Scientist: The target is the transcriptional regulator MraZ from a Chloroflexota bacterium.

Target sequence: MVAFGSDVGGNGAESHAIPSQGRAVYLYGTFEHSMDDRGRVAVPAAFRRELLDGGVLRPAEDGCLELYTHESFTAKTEEVLGDSDTRTRIGRQRRRTFLSRAHGFQQLDRQGRIVIPPEMREHAGLDGRVVLVGLGDYVELWDLELWESADRDAEAAVAEGDA

Starting minibinder: NYVFRAYRALLRVRSAVYRRGFPRPSPAAEEYGSLYNKAAYHFKRYRRAYRSGASPEELERLAREFLEAAREAAEFGERELRRRRR

The two are predicted to dock like this:
């Protein structure tokens, strides 16, 4: 159900829903969308509001991509780098190494799509159909066939689960 | 599907190779790139046939071609990763 509460431009005479400062963005669900020849993928409607002002893509070790809002990426950066001392060479190198793997974008296009850079398409083996999985404060992007192969391997391992 | 699993493994090796990196350009980087490109070519042929519902015999033939090329690329990449650990 779509909430109506935020399109009113009037002064304080209207009843506005009070904004929830720091309300956790909670992204969930699994969606399948197509990627076009230029690497564009529509953001599912369930995620679109949170990504209207852009976000960050980064490559994950598992061969997927991670998609963050700017807020969730900031939180992730603090979690990973909050103890780095930027006055030292080592602290600056840790920040450089982590942040250089991230690709920011500033907005969705007119059709609500993100552009996936060629290097990231290659990293994740993306070719046509993309699965977007909400994991609370970020989204994973997987190639459909590779996603299905991973699920089957996990299910097979559980089913074989050493008797 | 074991072919898709093999391709996932190839992508993970490629990611590690590029993260830990050979000097680029270099003969090792050029050779790895060529081996990877050959394996990727064969995977795309297999994937196309798979999506189009090709016969089991055709799929098996294309899978063998991919797995052989993927093995070469992965072995080269893993050898280079081990050399850099030492």
């Amino acid at each position: 159900m779509v909430a109506f509460g935020s399109d009113v431009g009037g002064n304080g005479a209207e009843s506005h829903a009070i904004p929830s400062q720091g309300r956790a963005v909670y992204l969930y669900g699994t969606f399948e969308h197509s990627m076009d020849d230029r690497g564009r993928v529509a953001v599912p409607a369930a995620f679109r509001r949170e990504l209207l002002d852009g976000g960050v893509l980064r490559p994950a070790e598992d061969g997927c991509l991670e998609l963050y809002t700017h807020e969730s990426f900031t939180a992730k950066t603090e979690e990973v780098l909050g103890d780095s001392d930027t006055r030292t060479r080592i602290g600056r190198q840790r920040r450089r190494t982590f942040l250089s793997r991230a690709h920011g974008f500033q907005q969705l296009d007119r059709q609500g799509r993100i552009v996936i850079p060629p290097e990231m398409r290659e990293h994740a083996g993306l070719d046509g159909r993309v699965v977007l999985v909400g994991l609370g404060d970020y989204v994973e992007l997987w190639d459909l066939e590779l996603w299905e192969s991973a699920d089957r391997d996990a299910e097979a391992a559980v089913a074989e689960g050493d008797a | 599907n074991y072919v898709f699993r093999a391709y996932r493994a190839l992508l993970r090796v490629r990611s590690a190779v590029y993260r830990r990196g050979f000097p680029r350009p270099s003969p090792a980087a050029e050779e790895y790139g060529s081996l990877y490109n050959k394996a990727a070519y064969h995977f795309k042929r297999y994937r196309r046939a798979y999506r189009s519902g090709a016969s089991p015999e055709e799929l098996e033939r294309l899978a063998r071609e991919f797995l052989e090329a993927a093995r070469e690329a992965a072995e080269f990449g893993e050898r280079e990763l081990r050399r850099r650990r030492r």

All structures and outcomes here are computed predictions, with nothing measured in a lab.

What do Y32F and R64E do to the binder?

Colleague: They are expected to enhance affinity, and both are kept. Neither position, on helices 2 and 3, makes steady contact with the target before or after. Binder R47 loses a salt bridge to target D127, so the contacts don't explain the gain.

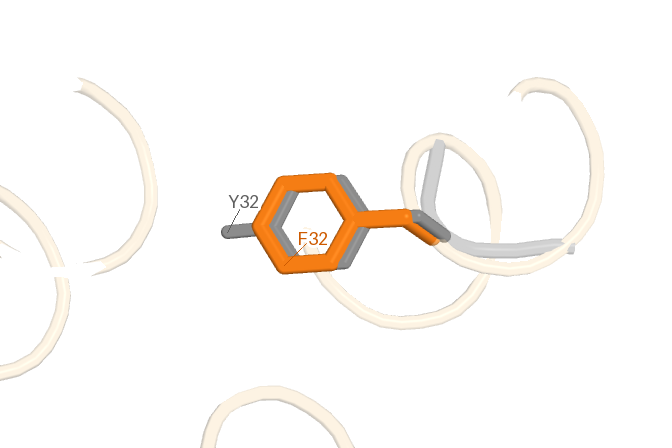
Y32F, with the old side chain gray and the new one orange; target residues, blue in close-ups, are too distant to appear here. Here and below, any dashes link polar atoms that lie close in one sampled model; the text goes by what most predictions agree on, which may be fewer bonds.

Scientist: What about adding F43Y and R47Y on helix 2?

Colleague: Predicted binding is weaker. Y43's hydroxyl gains a hydrogen bond to target S149, but Y47 trades salt bridges with target D143 and E145 for packing, and the binder sits differently. Losing positive charge beside those acids probably outweighs the new contacts.

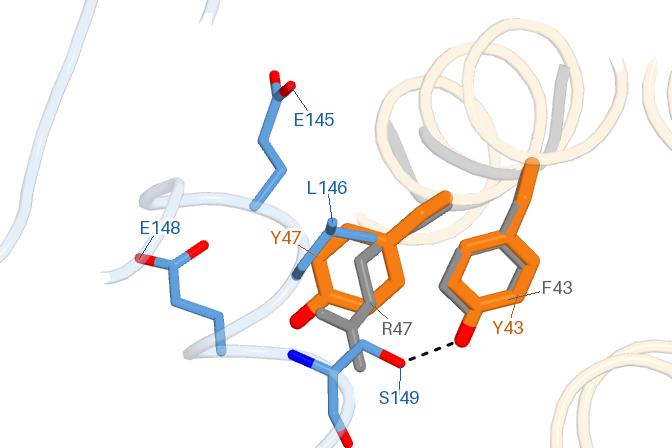
F43Y and R47Y near target E145, L146, E148 and S149.

Scientist: Returning to the best design so far, what about Y7D, K44E, R47E and R51E?

Colleague: This mutant is predicted to be strongly deleterious, with no reliable bound arrangement. Y7 normally rests against target L146, while R47 and R51 between them pair with target D127, D143 and E145. Glutamates would probably repel that acidic patch.

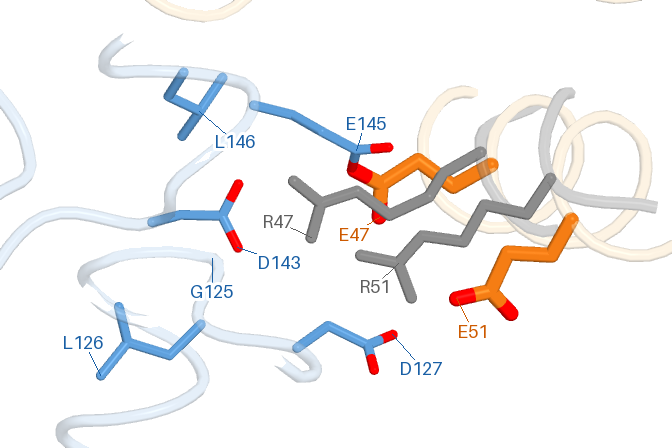
R47E and R51E near target D127, D143 and E145.

Scientist: And R14K with Y18K, on helix 1?

Colleague: Predicted binding is much weaker, and the binder's placement becomes uncertain. R14 hydrogen-bonds to both backbone and side chain of target H123, while Y18 only grazes target T97. Lysine keeps arginine's charge but may not reproduce its hydrogen bonds.

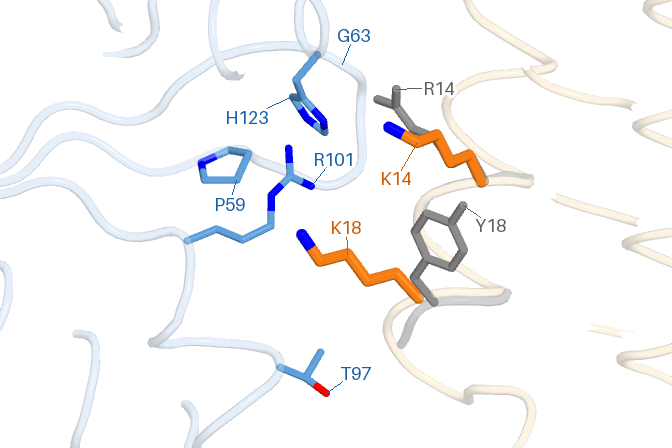
R14K and Y18K near target T97, R101 and H123.

Scientist: How do N1M and Y18L fare?

Colleague: They are predicted to be beneficial and are carried forward. M1 now brushes target D153, and L18 lies lightly against target R101 and E119. Binder R14 gives up a hydrogen bond to target H123 but gains a salt bridge with E119 and packing against E122, which also gains a hydrogen bond from binder Y36. That rearrangement may outweigh contacts lost by binder L11 and S15.

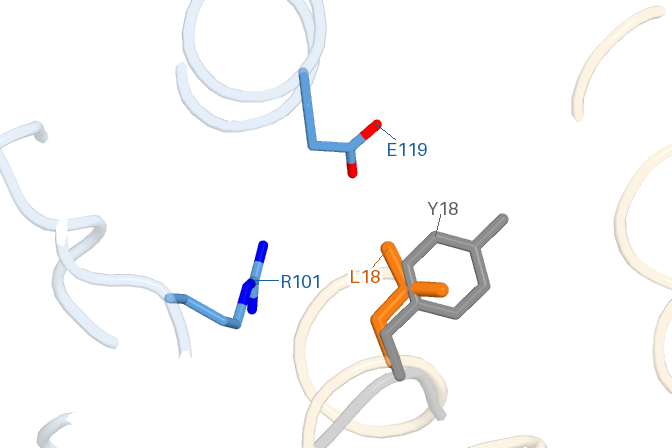
Y18L near target R101 and E119.

Scientist: On that design, what about F4M, R8E, R14L and L18K?

Colleague: They are expected to reduce affinity sharply, leaving no dependable model of the complex. F4 packs against target L146 and S149, while R8 and R14 pair with target D153 and E119, respectively. Reversing one charge and removing the other plausibly loosens helix 1.

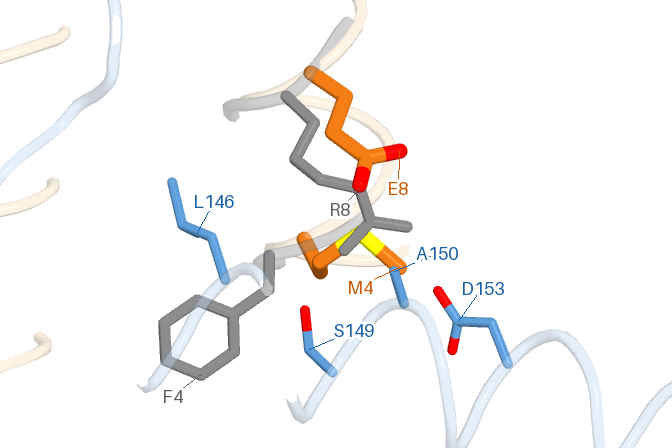
F4M and R8E near target L146, S149, A150 and D153.

Scientist: What happens with L11S and R51Y?

Colleague: Predicted binding is far weaker, with no clear docking position. L11 lightly touches target residues 122 to 125 and L146, and serine offers less nonpolar surface there. Tyrosine cannot replace R51's salt bridges to target D127 and E145. Either loss could matter.

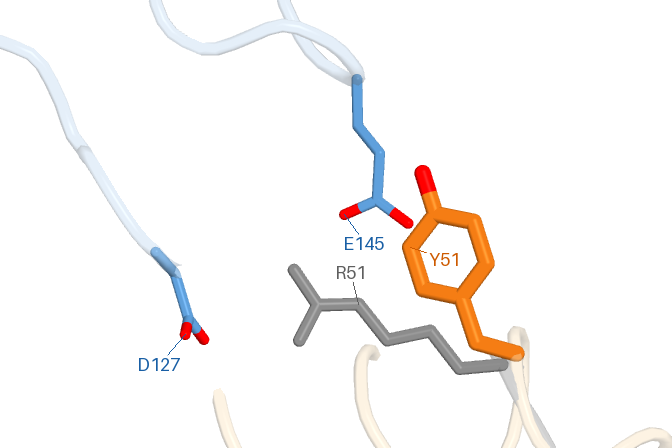
R51Y near target D127 and E145.

Scientist: And M1H, F4Y, R5E and Y7F, near the binder's N-terminus?

Colleague: Together they are predicted to be highly deleterious, and the new contacts are uncertain. R5E puts an acid where arginine pairs with target D153, suggesting repulsion. The aromatic changes add and remove a hydroxyl beside target L146, but their effects can't be separated out.

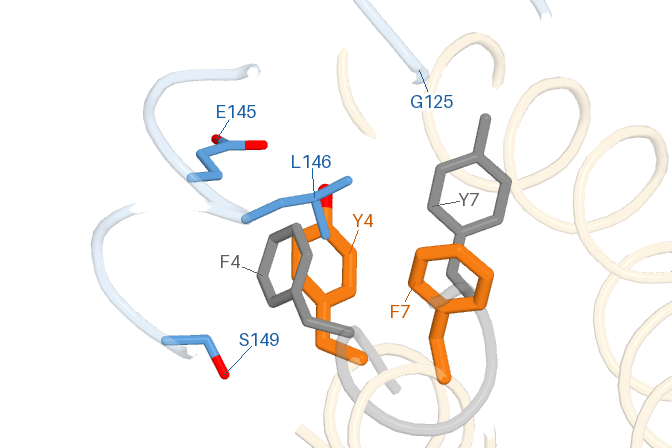
F4Y and Y7F near target G125, E145, L146 and S149.

Scientist: What about R5S with Y41E?

Colleague: The pair is expected to reduce affinity. S5 still reaches target D153, but with a hydrogen bond instead of a salt bridge. Position 41 has no steady contact either way, though a less positive binder may suit this acidic site less well.

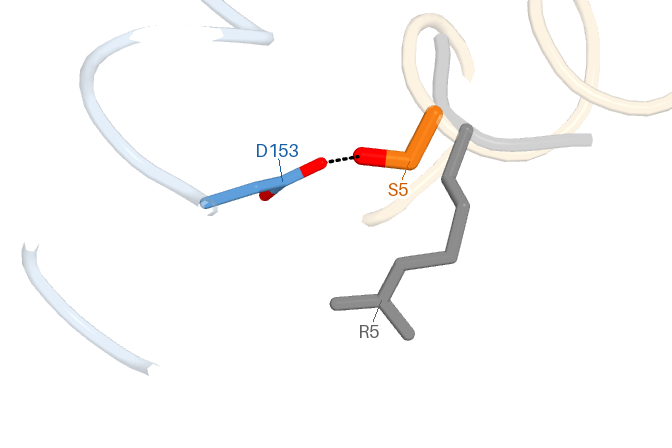
R5S near target D153.

Scientist: How does the F4A, R14K mutant do?

Colleague: Its predicted binding is much weaker, without a trustworthy pose. Alanine removes the ring lying against target L146 and S149, and lysine may fit target E119 and E122 less well than arginine does.

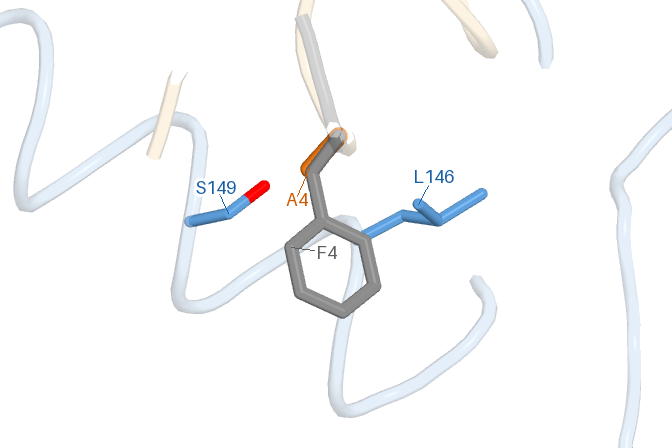
F4A near target L146 and S149.

Scientist: And R12L with R51D?

Colleague: A large drop in affinity is expected, and the binder can't be placed reliably. R12 only skims target E61, whereas R51 bridges target D127 and E145. A short, negative aspartate facing those acids is the likelier cause.

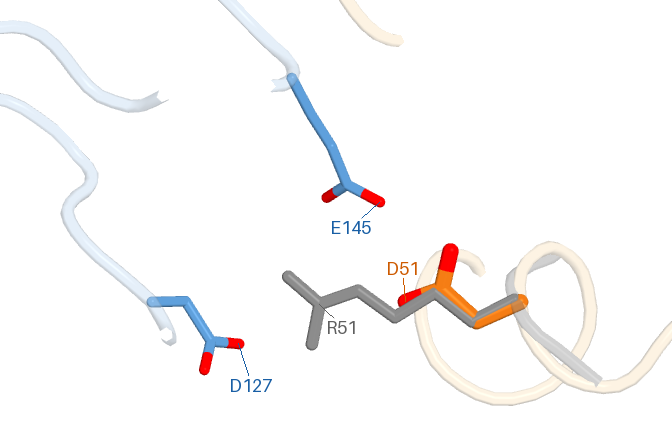
R51D near target D127 and E145.

Scientist: What do R8K and R14N do?

Colleague: They are predicted to be severely deleterious, with no settled complex. Besides pairing with target D153, R8 hydrogen-bonds to target S149 and lies along L146 and A150. Lysine may not manage all of that, and asparagine cannot keep R14's salt bridge to target E119.

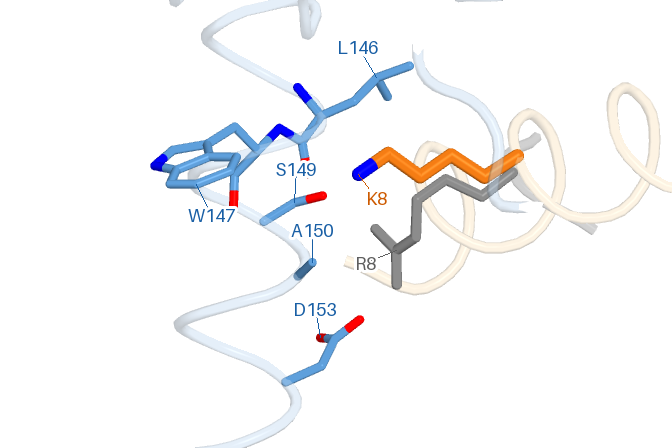
R8K near target L146, S149, A150 and D153.

Scientist: What about R8L, L18F, R19K and Y36N?

Colleague: Predicted binding is far weaker, and the pose is unresolved. The changes affect R8's polar contacts, R19's salt bridge to target E61, and Y36's packing and hydrogen bond with target E122, while adding bulk at position 18. No single change can be blamed.

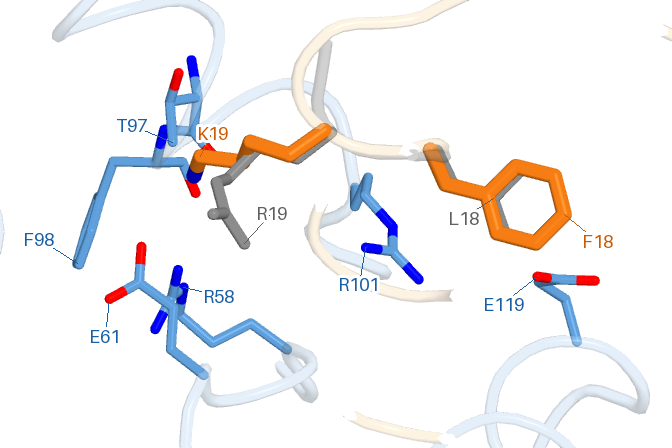
L18F and R19K near target E61, T97, R101 and E119.

Scientist: And R14H with R84L?

Colleague: These are expected to reduce affinity greatly, leaving no credible docking. R84, on helix 3, has no steady target contact, so suspicion falls on position 14. Histidine is shorter and mostly neutral, probably a poor partner for target E119.

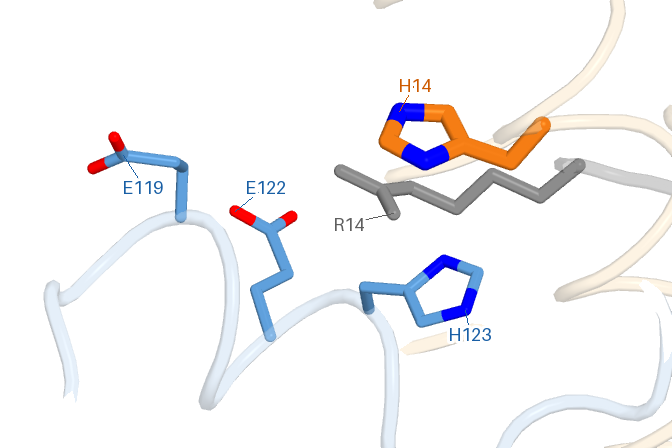
R14H near target E119, E122 and H123.

Scientist: How about N37D, A40S, Y46F and F76Y?

Colleague: Predicted binding is stronger, making this the best design so far. On helix 2, S40 hydrogen-bonds to target E122, which alanine hardly touches. The other changed positions make no steady target contact. Binder Y7 gains packing against target G125, while R47's salt bridge to target D127, which comes and goes between models, is lost. The serine is a plausible contributor, but it isn't tested alone.

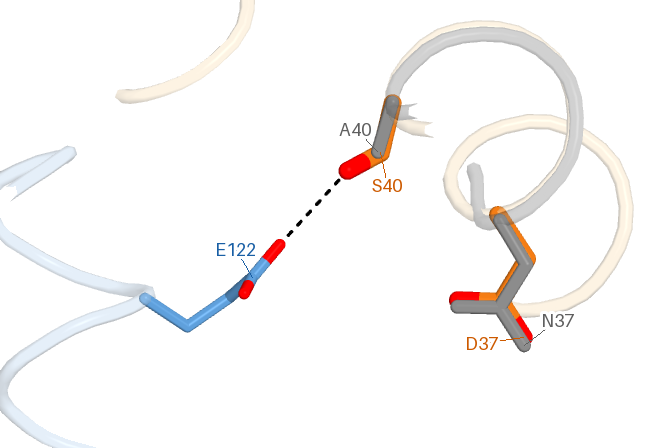
A40S and N37D with target E122.

Scientist: From there, what do F4R and S15R do?

Colleague: They are predicted to be very deleterious, with no convincing bound position. F4 packs against target E145, L146 and S149, and flexible arginine probably substitutes poorly for its ring, despite the nearby acids. S15R also adds bulk and positive charge near target R101.

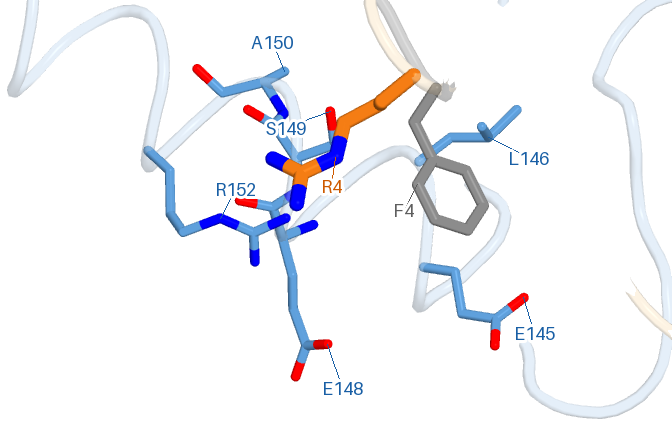
F4R near target E145, L146, S149 and R152.

Scientist: And Y7M with Y36N?

Colleague: Predicted binding is much weaker. M7 keeps the packing against target L146 but not G125. N36 loses tyrosine's hold on target E122, and binder R14 stops packing there too. Both surfaces seem to favor a large ring.

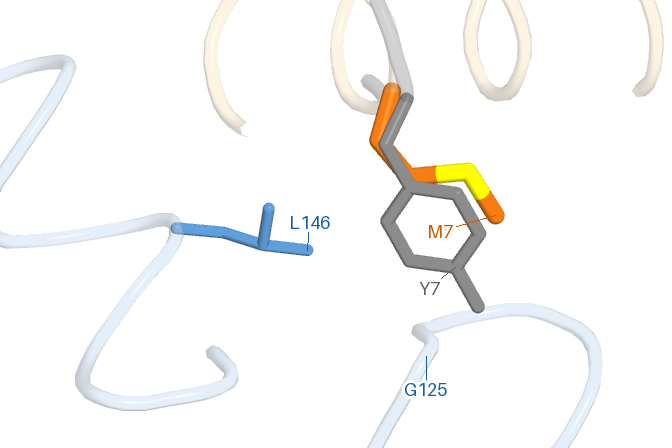
Y7M near target G125 and L146.

Scientist: What about F22W and R51H?

Colleague: They are expected to reduce affinity. W22, in a loop, gains packing against target R96, but H51 offers only hydrogen bonds to target D127 and E145 in place of salt bridges. Binder Y7 and R14 also lose some packing. Those losses probably exceed the gain.

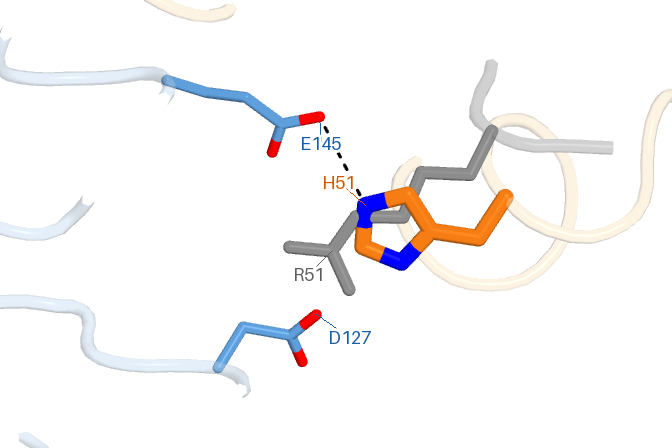
R51H near target D127 and E145.

Scientist: Which design is best overall?

Colleague: The one carrying N1M, Y18L, Y32F, N37D, A40S, Y46F, R64E and F76Y. Its predicted binding is far stronger than the starting design's, and its interface is modelled with confidence.

Final sequence: MYVFRAYRALLRVRSAVLRRGFPRPSPAAEEFGSLYDKASYHFKRFRRAYRSGASPEELERLAEEFLEAAREAAEYGERELRRRRR

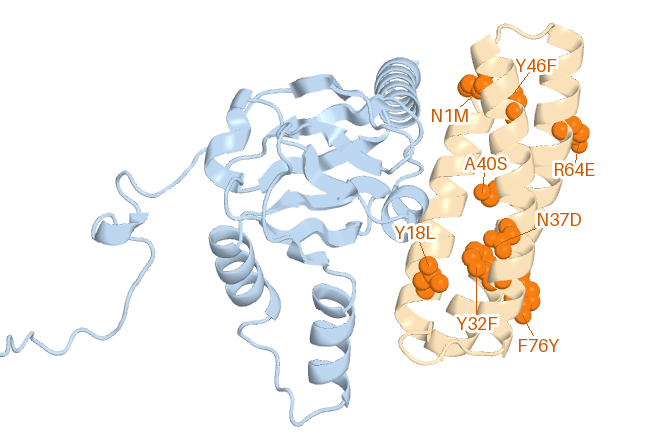
The final complex, with the target pale blue, the binder pale orange and side chains that differ from the start as orange spheres.

Scientist: So what does this target want from a binder?

Colleague: The predictions favor arginines facing its acidic surface: binder R5 and R8 at target D153, R47 and R51 at the target's D127, D143 and E145 cluster, and R14 near target E119 and E122. They also favor aromatic rings at binder positions 4 and 7, against target L146. Around target E122, the binder supplies hydrogen bonds from Y36 and S40 and a salt bridge from K44.

Since the changes come in groups, each position's preference is an inference. Still, the predictions argue against replacing those arginines with acidic or neutral residues, assuming lysine will do at positions 8 or 14, or removing the rings at positions 4, 7 and 36.